The binder covered a patch of a bacterial CRM domain-containing protein where a helix lies beside a β-strand and the loop that follows it, with a second helix at one edge. The patch mixes exposed hydrophobic surface with positively charged side chains. Every structure and outcome described here was computed, so the effects are plausible predictions that no experiment has checked.

Target sequence: MATEKKVHKYSEVLTSEQKAKLKGLAHHLKPVVQVGSQGFSETVGKEIALALEKHELIKIQLPGNSDADAKKSQEKELNDILPVHSHLVGRIGRSVILYFEKEPGDAKITLKSL

Starting binder, a 92-residue minibinder: EIEEFLEQLSEGAQITFYIDYDGLEEEFRELKEKGEFSDEIVFEIMKDYLEDLQEFMEEYAESGEISYENYERVIEVFKEVMEEIYRRLELQ

Predicted structure:
Amino acid sequence: MATEKKVHKYSEVLTSEQKAKLKGLAHHLKPVVQVGSQGFSETVGKEIALALEKHELIKIQLPGNSDADAKKSQEKELNDILPVHSHLVGRIGRSVILYFEKEPGDAKITLKSL
Amino acid sequence: EIEEFLEQLSEGAQITFYIDYDGLEEEFRELKEKGEFSDEIVFEIMKDYLEDLQEFMEEYAESGEISYENYERVIEVFKEVMEEIYRRLELQ
Repeated sequence: MATEKKVHKYSEVLTSEQKAKLKGLAHHLKPVVQVGSQGFSETVGKEIALALEKHELIKIQLPGNSDADAKKSQEKELNDILPVHSHLVGRIGRSVILYFEKEPGDAKITLKSL
Repeated sequence: EIEEFLEQLSEGAQITFYIDYDGLEEEFRELKEKGEFSDEIVFEIMKDYLEDLQEFMEEYAESGEISYENYERVIEVFKEVMEEIYRRLELQ
């Protein structure tokens, strides 16, 4: 009985307001994936992707870095392995908050409901 | 007072702020276990946490949930607490 079609436009960039609200939702989360010093293996990448598909909003723990260049490279590597429509919401130290935007019909957490 | 001030922040910002202290303390303990708990290494980690906190708080500042004055106060308090954690673990 669905005669109406909507074009779903995924966010390319989250607004500051959206990020702040997602951070609030994520405050009680424990890391579901702990990335070791060996970095983003294929196995780790699959774990992150599965967790994002299942939970949509997750927290992960990265190895520590004291060098700004190493930190940016680490974030670039993370972005390269994330599913399409995934976002790095925020980071403090080793703790990173990730959000995966699903289609509204499948989503548990929709950006419009924030 | 610190607690009264933190109550002005959004709930997520408050909790993430407290969790960051726990994460920092854990990172310092790991360094100490490795024999790498030096002023130079610890100072760089503190600097990195301050930079992360500034970026994390940016969205709250842009959304109007924190004033510029309160933003600066959070930075100063966080620095003071990190130095206290370092001093406490140094004595152990």

At the start, the binder's third helix supplied most of the contacts. Its Y49 and F56 lay against the target's strand and loop around I92, its D48 and D52 paired with target K71, and its E59, Y60 and E62 met the target helix running from S16 to K23. From the binder's second helix, E26 and E30 formed salt bridges with target R94. This design was the first lead, and each candidate was built from the current lead and compared with it.

The first candidate carried D20M, in the binder's second helix, where the aspartate had no lasting contact with the target. It was a poorer predicted binder and was set aside. The model could not place it reliably on the target, so there were no new contacts to interpret. The long methionine side chain may have been hard to accommodate.

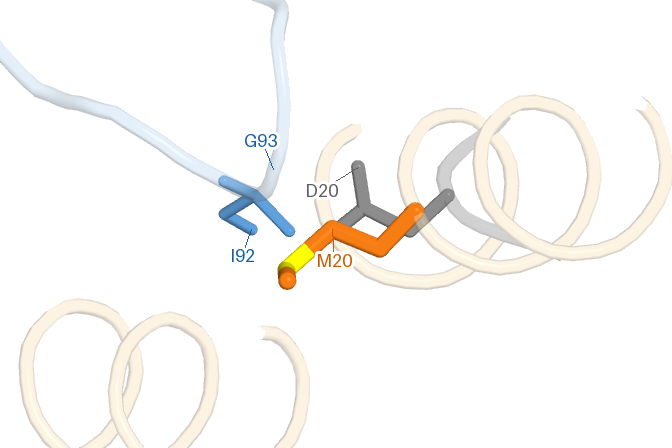
D20M near target I92 and G93, with the variant laid onto the earlier design's pose, the old side chain in gray, the new one in orange and target residues in blue. Here and below, any dashes link polar atoms that lie close in one sampled model; the text follows the consensus of the predictions, so the two can differ.

The next candidate combined I19V in the second helix with Y60F in the third. Binder I19 had made no consistent contact, while Y60 rested against target A20 and K23. Predicted affinity was higher, and this became the current lead. V19 now touched target I92, and F60 kept the tyrosine's partners, although binder E26 lost its salt bridge to target R94. The smaller valine may have let the second helix settle against the strand, and the hydroxyl at position 60 appeared dispensable, but the gain could not be assigned to either mutation alone.

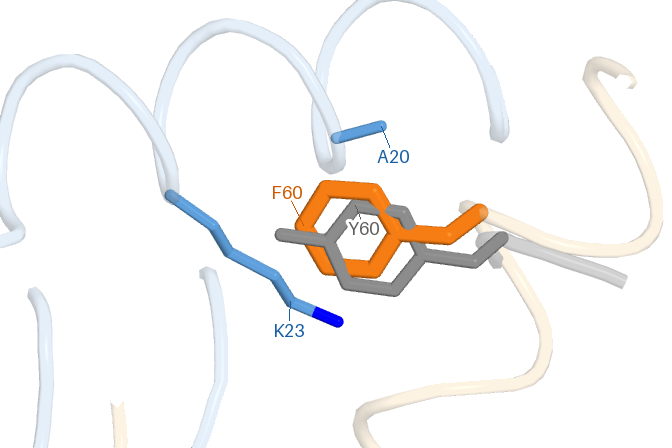
Y60F with target A20 and K23.

F56N altered the middle of the third helix. The phenylalanine had nestled among target K23, G90, I92 and I97, with a backbone hydrogen bond to K23. The mutation was predicted to weaken binding and was dropped. N56 hydrogen-bonded to target K23 and the backbone of R91 and still touched I92, but no longer reached G90 or I97. Polar bonds apparently could not make up for the broad nonpolar surface of the ring.

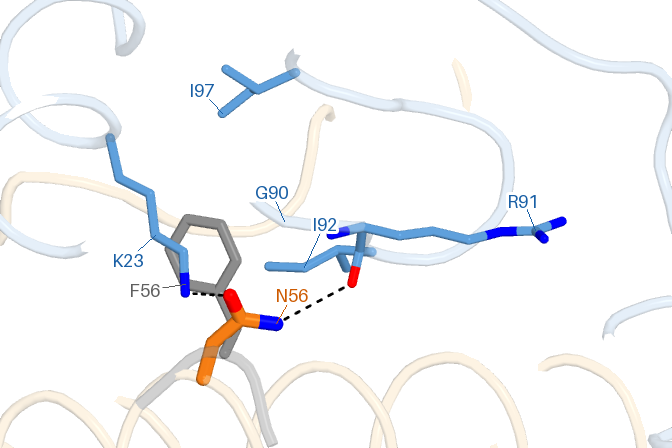
F56N with target K23, G90, R91, I92 and I97.

Another candidate paired I2V with F56M. Binder I2, in the first helix, had no regular partner on the target, whereas F56 bridged the target's K23 and its strand. The pair gave a poorer predicted binder, and neither mutation was kept. V2 stayed out of the interface, and M56 touched only target K23 and I92. Binder E59 also stopped resting against target S16 and K19. These losses pointed toward position 56, though this candidate could not separate the mutations.

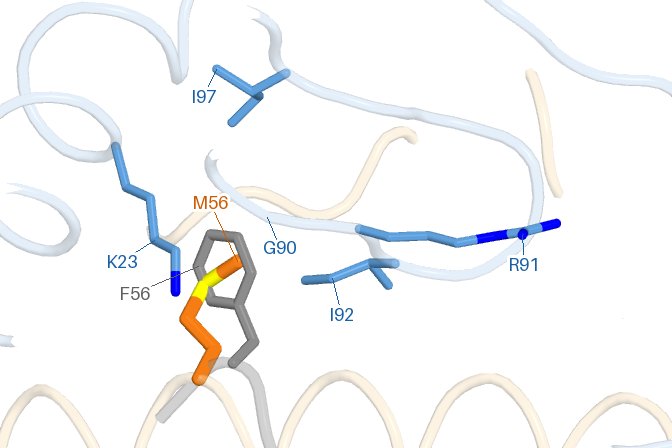
F56M, from the candidate that also carried I2V, with target K23, G90, R91, I92 and I97.

F56M was then made alone, again removing the ring that touched target K23, G90, I92 and I97. Predicted affinity was lower, so the lead was unchanged. The same contacts disappeared as in the double mutant, including those of E59, showing that the methionine was enough to cause the losses. A flexible hydrophobic chain probably covered this site less fully than a flat ring.

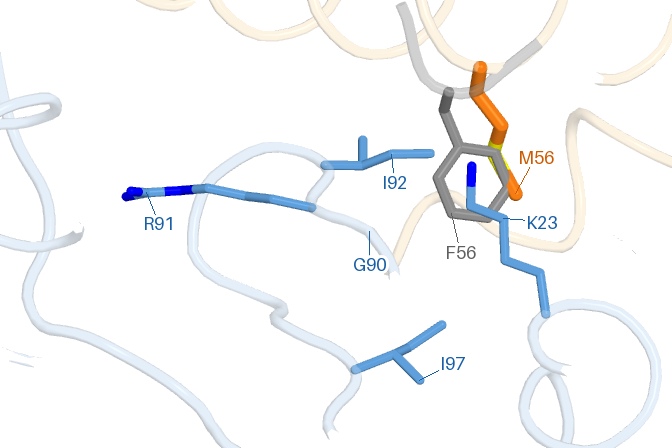
F56M alone, with target K23, G90, R91, I92 and I97.

F56L put a branched aliphatic side chain in place of the same ring between the target's helix and strand. It was predicted to weaken binding and was discarded. Like methionine, leucine retained target K23 and I92 but missed G90 and I97, and binder E59 again lost its packing against target S16 and K19. Hydrophobicity alone seemed insufficient, with size and shape also mattering.

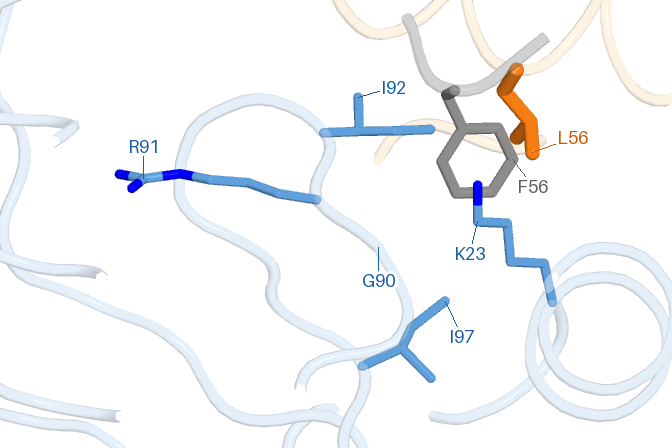
F56L with target K23, G90, R91, I92 and I97.

With F56P, proline replaced the phenylalanine and its contacts around target K23 and I92. This candidate was a far poorer predicted binder and went no further. No trustworthy arrangement of the complex emerged. Proline lacks both the ring's reach and the amide hydrogen that a helix uses for backbone bonding, so it may have disturbed the helix as well as emptying the site.

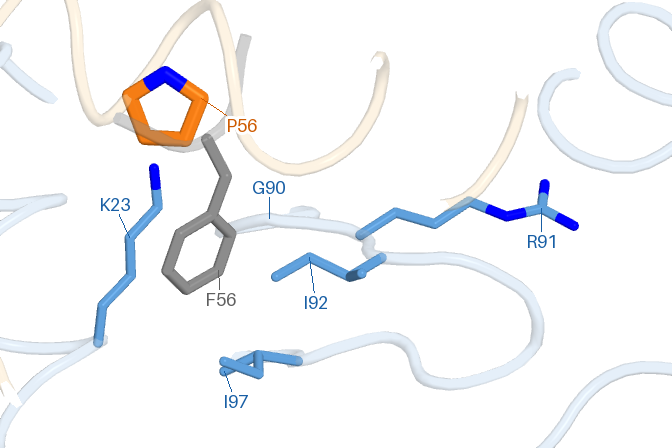
F56P laid onto the earlier design's pose, with target K23, G90, R91, I92 and I97.

F17V and D52E were introduced together. Binder F17, in the second helix, only grazed target H27. Binder D52 formed a salt bridge with target K71, touched I92 and hydrogen-bonded to the backbone of G93. Predicted affinity was much lower, and both mutations were left behind. The binder's position was too uncertain to read contacts from. A longer acid might have misaligned the bonds at position 52, or losing F17 might have loosened the binder's own fold, and the two possibilities could not be distinguished.

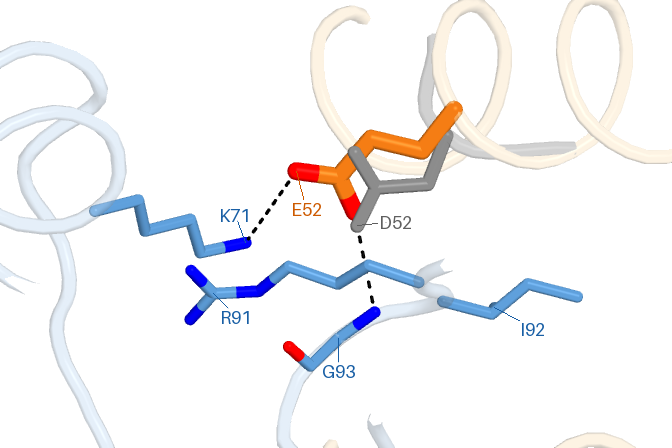
D52E with target K71, R91, I92 and G93.

D20V returned to the second-helix aspartate, which still had no stable partner on the target. The mutation was predicted to strengthen binding greatly, and the candidate became the current lead. V20 sat against target I92, and the binder shifted its pose. Binder T16 now met target K23, while V19 touched target H27 and D22 hydrogen-bonded to it. In exchange, binder Y18 left target H27, D52 left I92, and F56 lost its backbone hydrogen bond to K23.

Replacing a charge with a compact nonpolar group beside I92 probably let the second helix engage more fully. The contrast with D20M suggested that shape mattered too, although methionine had been tried in an earlier lead.

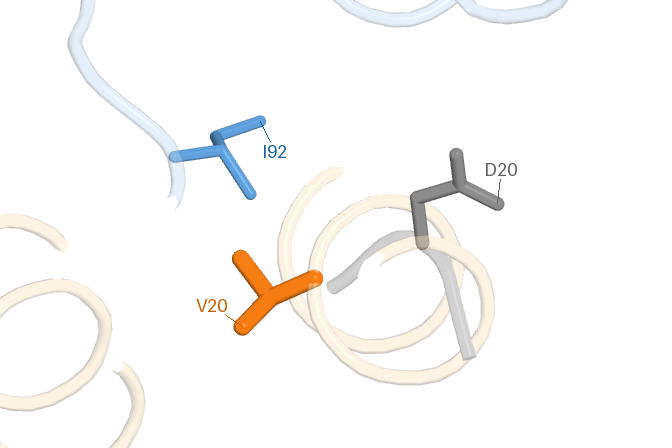
D20V with target I92, the old binder laid onto the new pose.

The following candidate carried V19I and E59D. Binder V19 lay against target H27 and I92, and E59 touched target S16 and formed a salt bridge with K19. This was a poorer predicted binder, so V19 and E59 were retained. I19 kept the valine's partners and added target K23, and binder D48 gained a backbone hydrogen bond to target K71. D59, however, lost the salt bridge and merely brushed S16. The shorter acid may have been unable to reach K19, though crowding by the isoleucine could not be excluded.

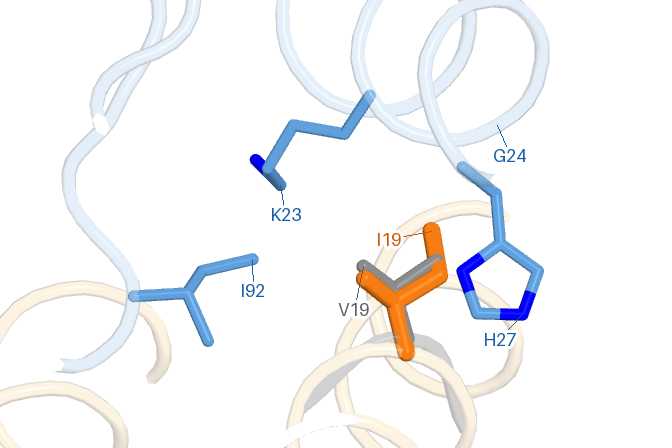
V19I with target K23, G24, H27 and I92.

E72D shortened an acid in the binder's fourth helix that did not engage the target. Predicted affinity was essentially unchanged, and the lead stood. D72 also stayed clear of the target, as might be expected for a conservative swap outside the interface.

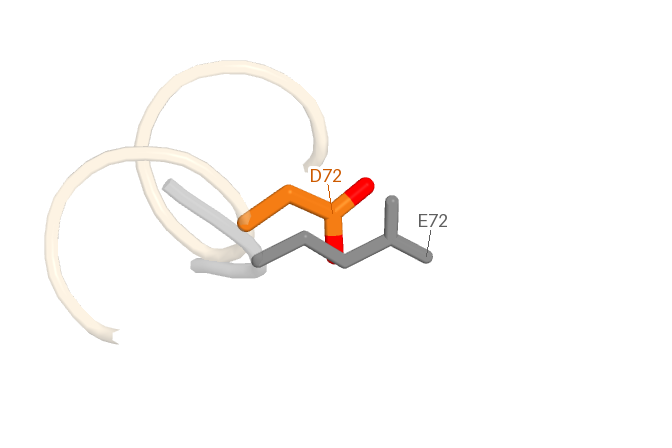
E72D, with no target residue close enough to be drawn.

Q8T changed a first-helix glutamine with no persistent target contact. The candidate was about as good a predicted binder as the current lead and was not adopted. Threonine found no partner either, which probably explained the indifference.

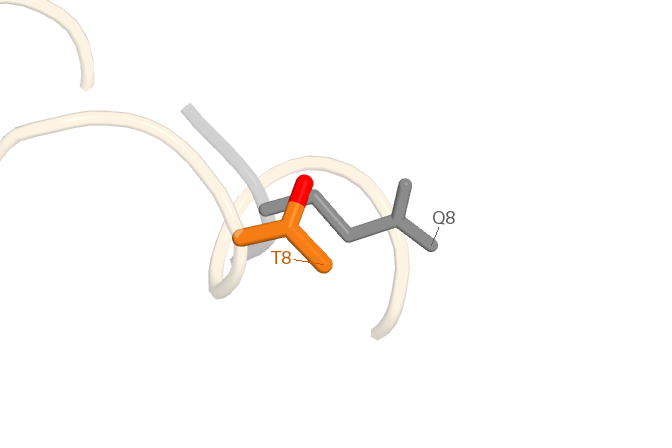
Q8T, with no target residue near enough to be shown.

E59W replaced the binder glutamate that touched target S16 and paired with K19. It was predicted to weaken binding sharply and was rejected. The model offered no dependable placement for this candidate. Tryptophan removes the negative charge and adds a bulky ring, either of which could be costly here. Together with the aspartate variant, this suggested a preference for a long, slender acid.

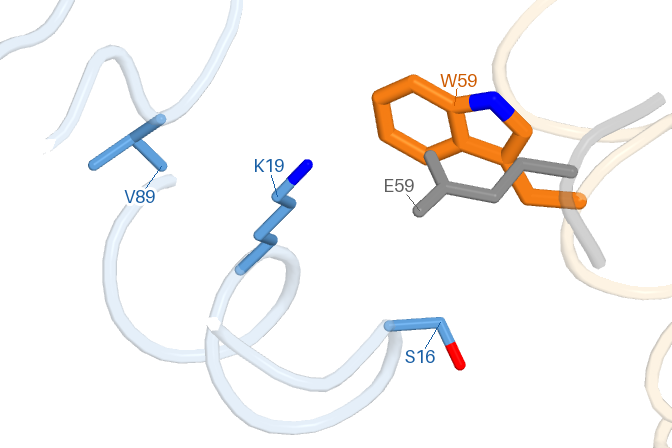
E59W with target S16, K19 and V89.

E55P changed a third-helix glutamate that formed a salt bridge with target K72. Predicted affinity stayed about level, and E55 was kept. P55 made no sustained contact with the target, so the salt bridge apparently contributed little. The contacts did not explain why the helix tolerated proline here, right beside position 56.

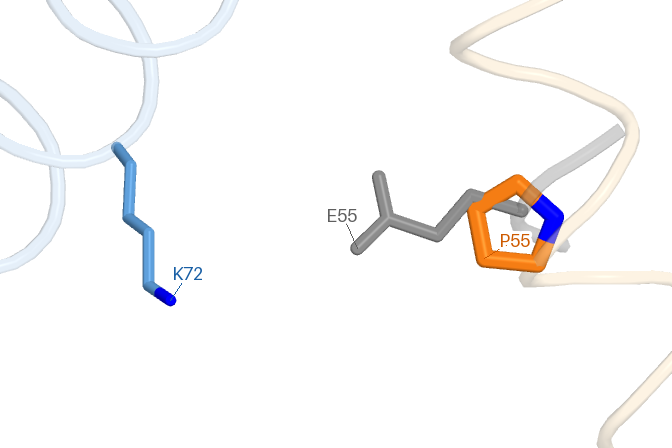
E55P with target K72.

E51R reversed the charge of a binder residue that paired with target K71. It was predicted to leave binding much as it was and was not carried forward. R51 gave up the salt bridge and leaned against target A68 instead. The nearby binder acids D48 and D52 may have been sufficient partners for K71, or the new contact may have offset the loss.

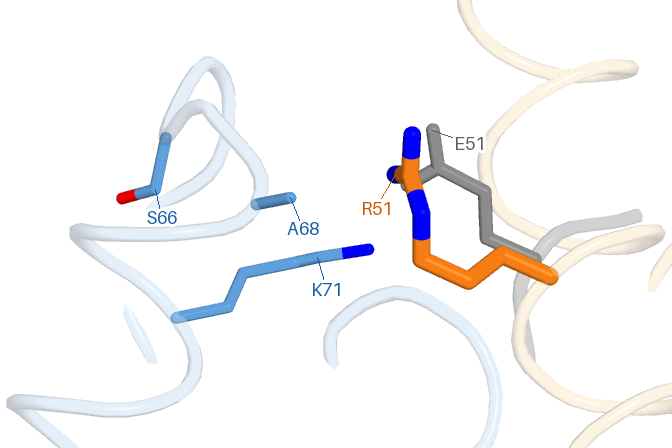
E51R with target S66, A68 and K71.

S63E lengthened a residue at the end of the third helix, where serine only skimmed target S16. The result was a better predicted binder, which became the current lead. E63 lay against target T15 and S16 and hydrogen-bonded to both the backbone and side chain of S16, while binder E65 lost its hydrogen bond to that serine. Target E17 gained hydrogen bonds from binder S10 and the backbone of G12, plus contact with F60. Target S16 begins a helix, where exposed backbone amides welcome a negative charge, so the glutamate probably helped by reaching far enough to cap it.

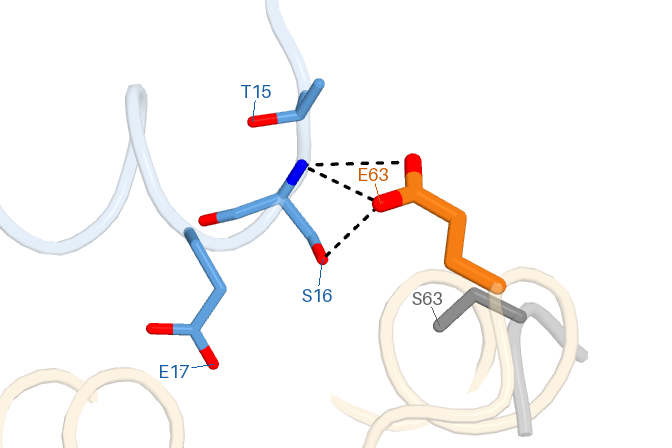
S63E with target T15, S16 and E17.

Y49N replaced the third-helix tyrosine that covered target I92 and G93. Predicted affinity was lower, and the tyrosine stayed. N49 kept only a faint contact with I92, and binder E27 and E30 both lost their salt bridges to target R94. The ring probably supplied nonpolar contact while also helping to hold the second helix near the target's loop.

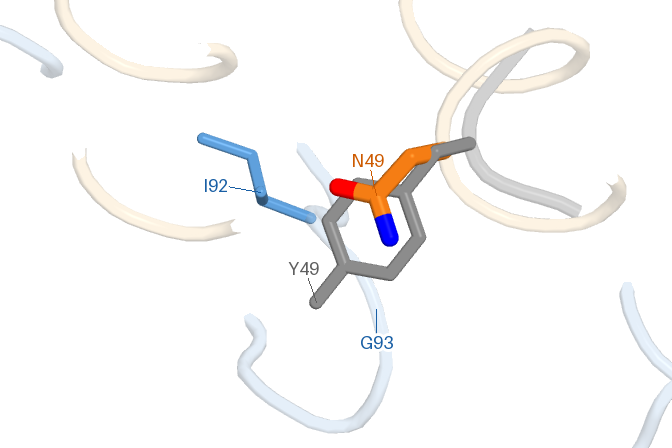
Y49N with target I92 and G93.

The best design overall was the S63E candidate, which also carried I19V, Y60F and D20V. It was a far better predicted binder than the starting design, and its interface was modelled with confidence.

Final sequence: EIEEFLEQLSEGAQITFYVVYDGLEEEFRELKEKGEFSDEIVFEIMKDYLEDLQEFMEEFAEEGEISYENYERVIEVFKEVMEEIYRRLELQ

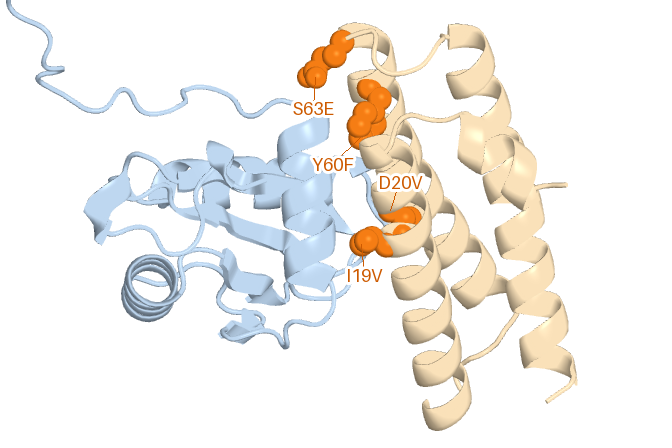
The final complex, with the target in pale blue, the binder in pale orange and side chains that differ from the start as orange spheres.

For this target, the predictions favor nonpolar cover around its I92, with polar anchors on either side. On the binder, that means aromatic rings at 49 and 56 and a compact valine at 20. V19 against target H27 and F60 against the target's S16, E17 and A20 fit this picture, although neither was tested alone. The favored anchors are binder glutamates at 59, facing target K19, and at 63, capping the target helix at S16. Binder D48 and D52 pair with target K71, and E27 and E30 with R94, though their individual value was not established.

The predictions argue against smaller or nonaromatic replacements at binder position 56, asparagine at 49, aspartate or methionine at 20, and tryptophan at 59. They also disfavor F17V with D52E and V19I with E59D, each as a pair. The mutations tried at binder positions 8, 51, 55 and 72 made little predicted difference, even where a salt bridge was lost.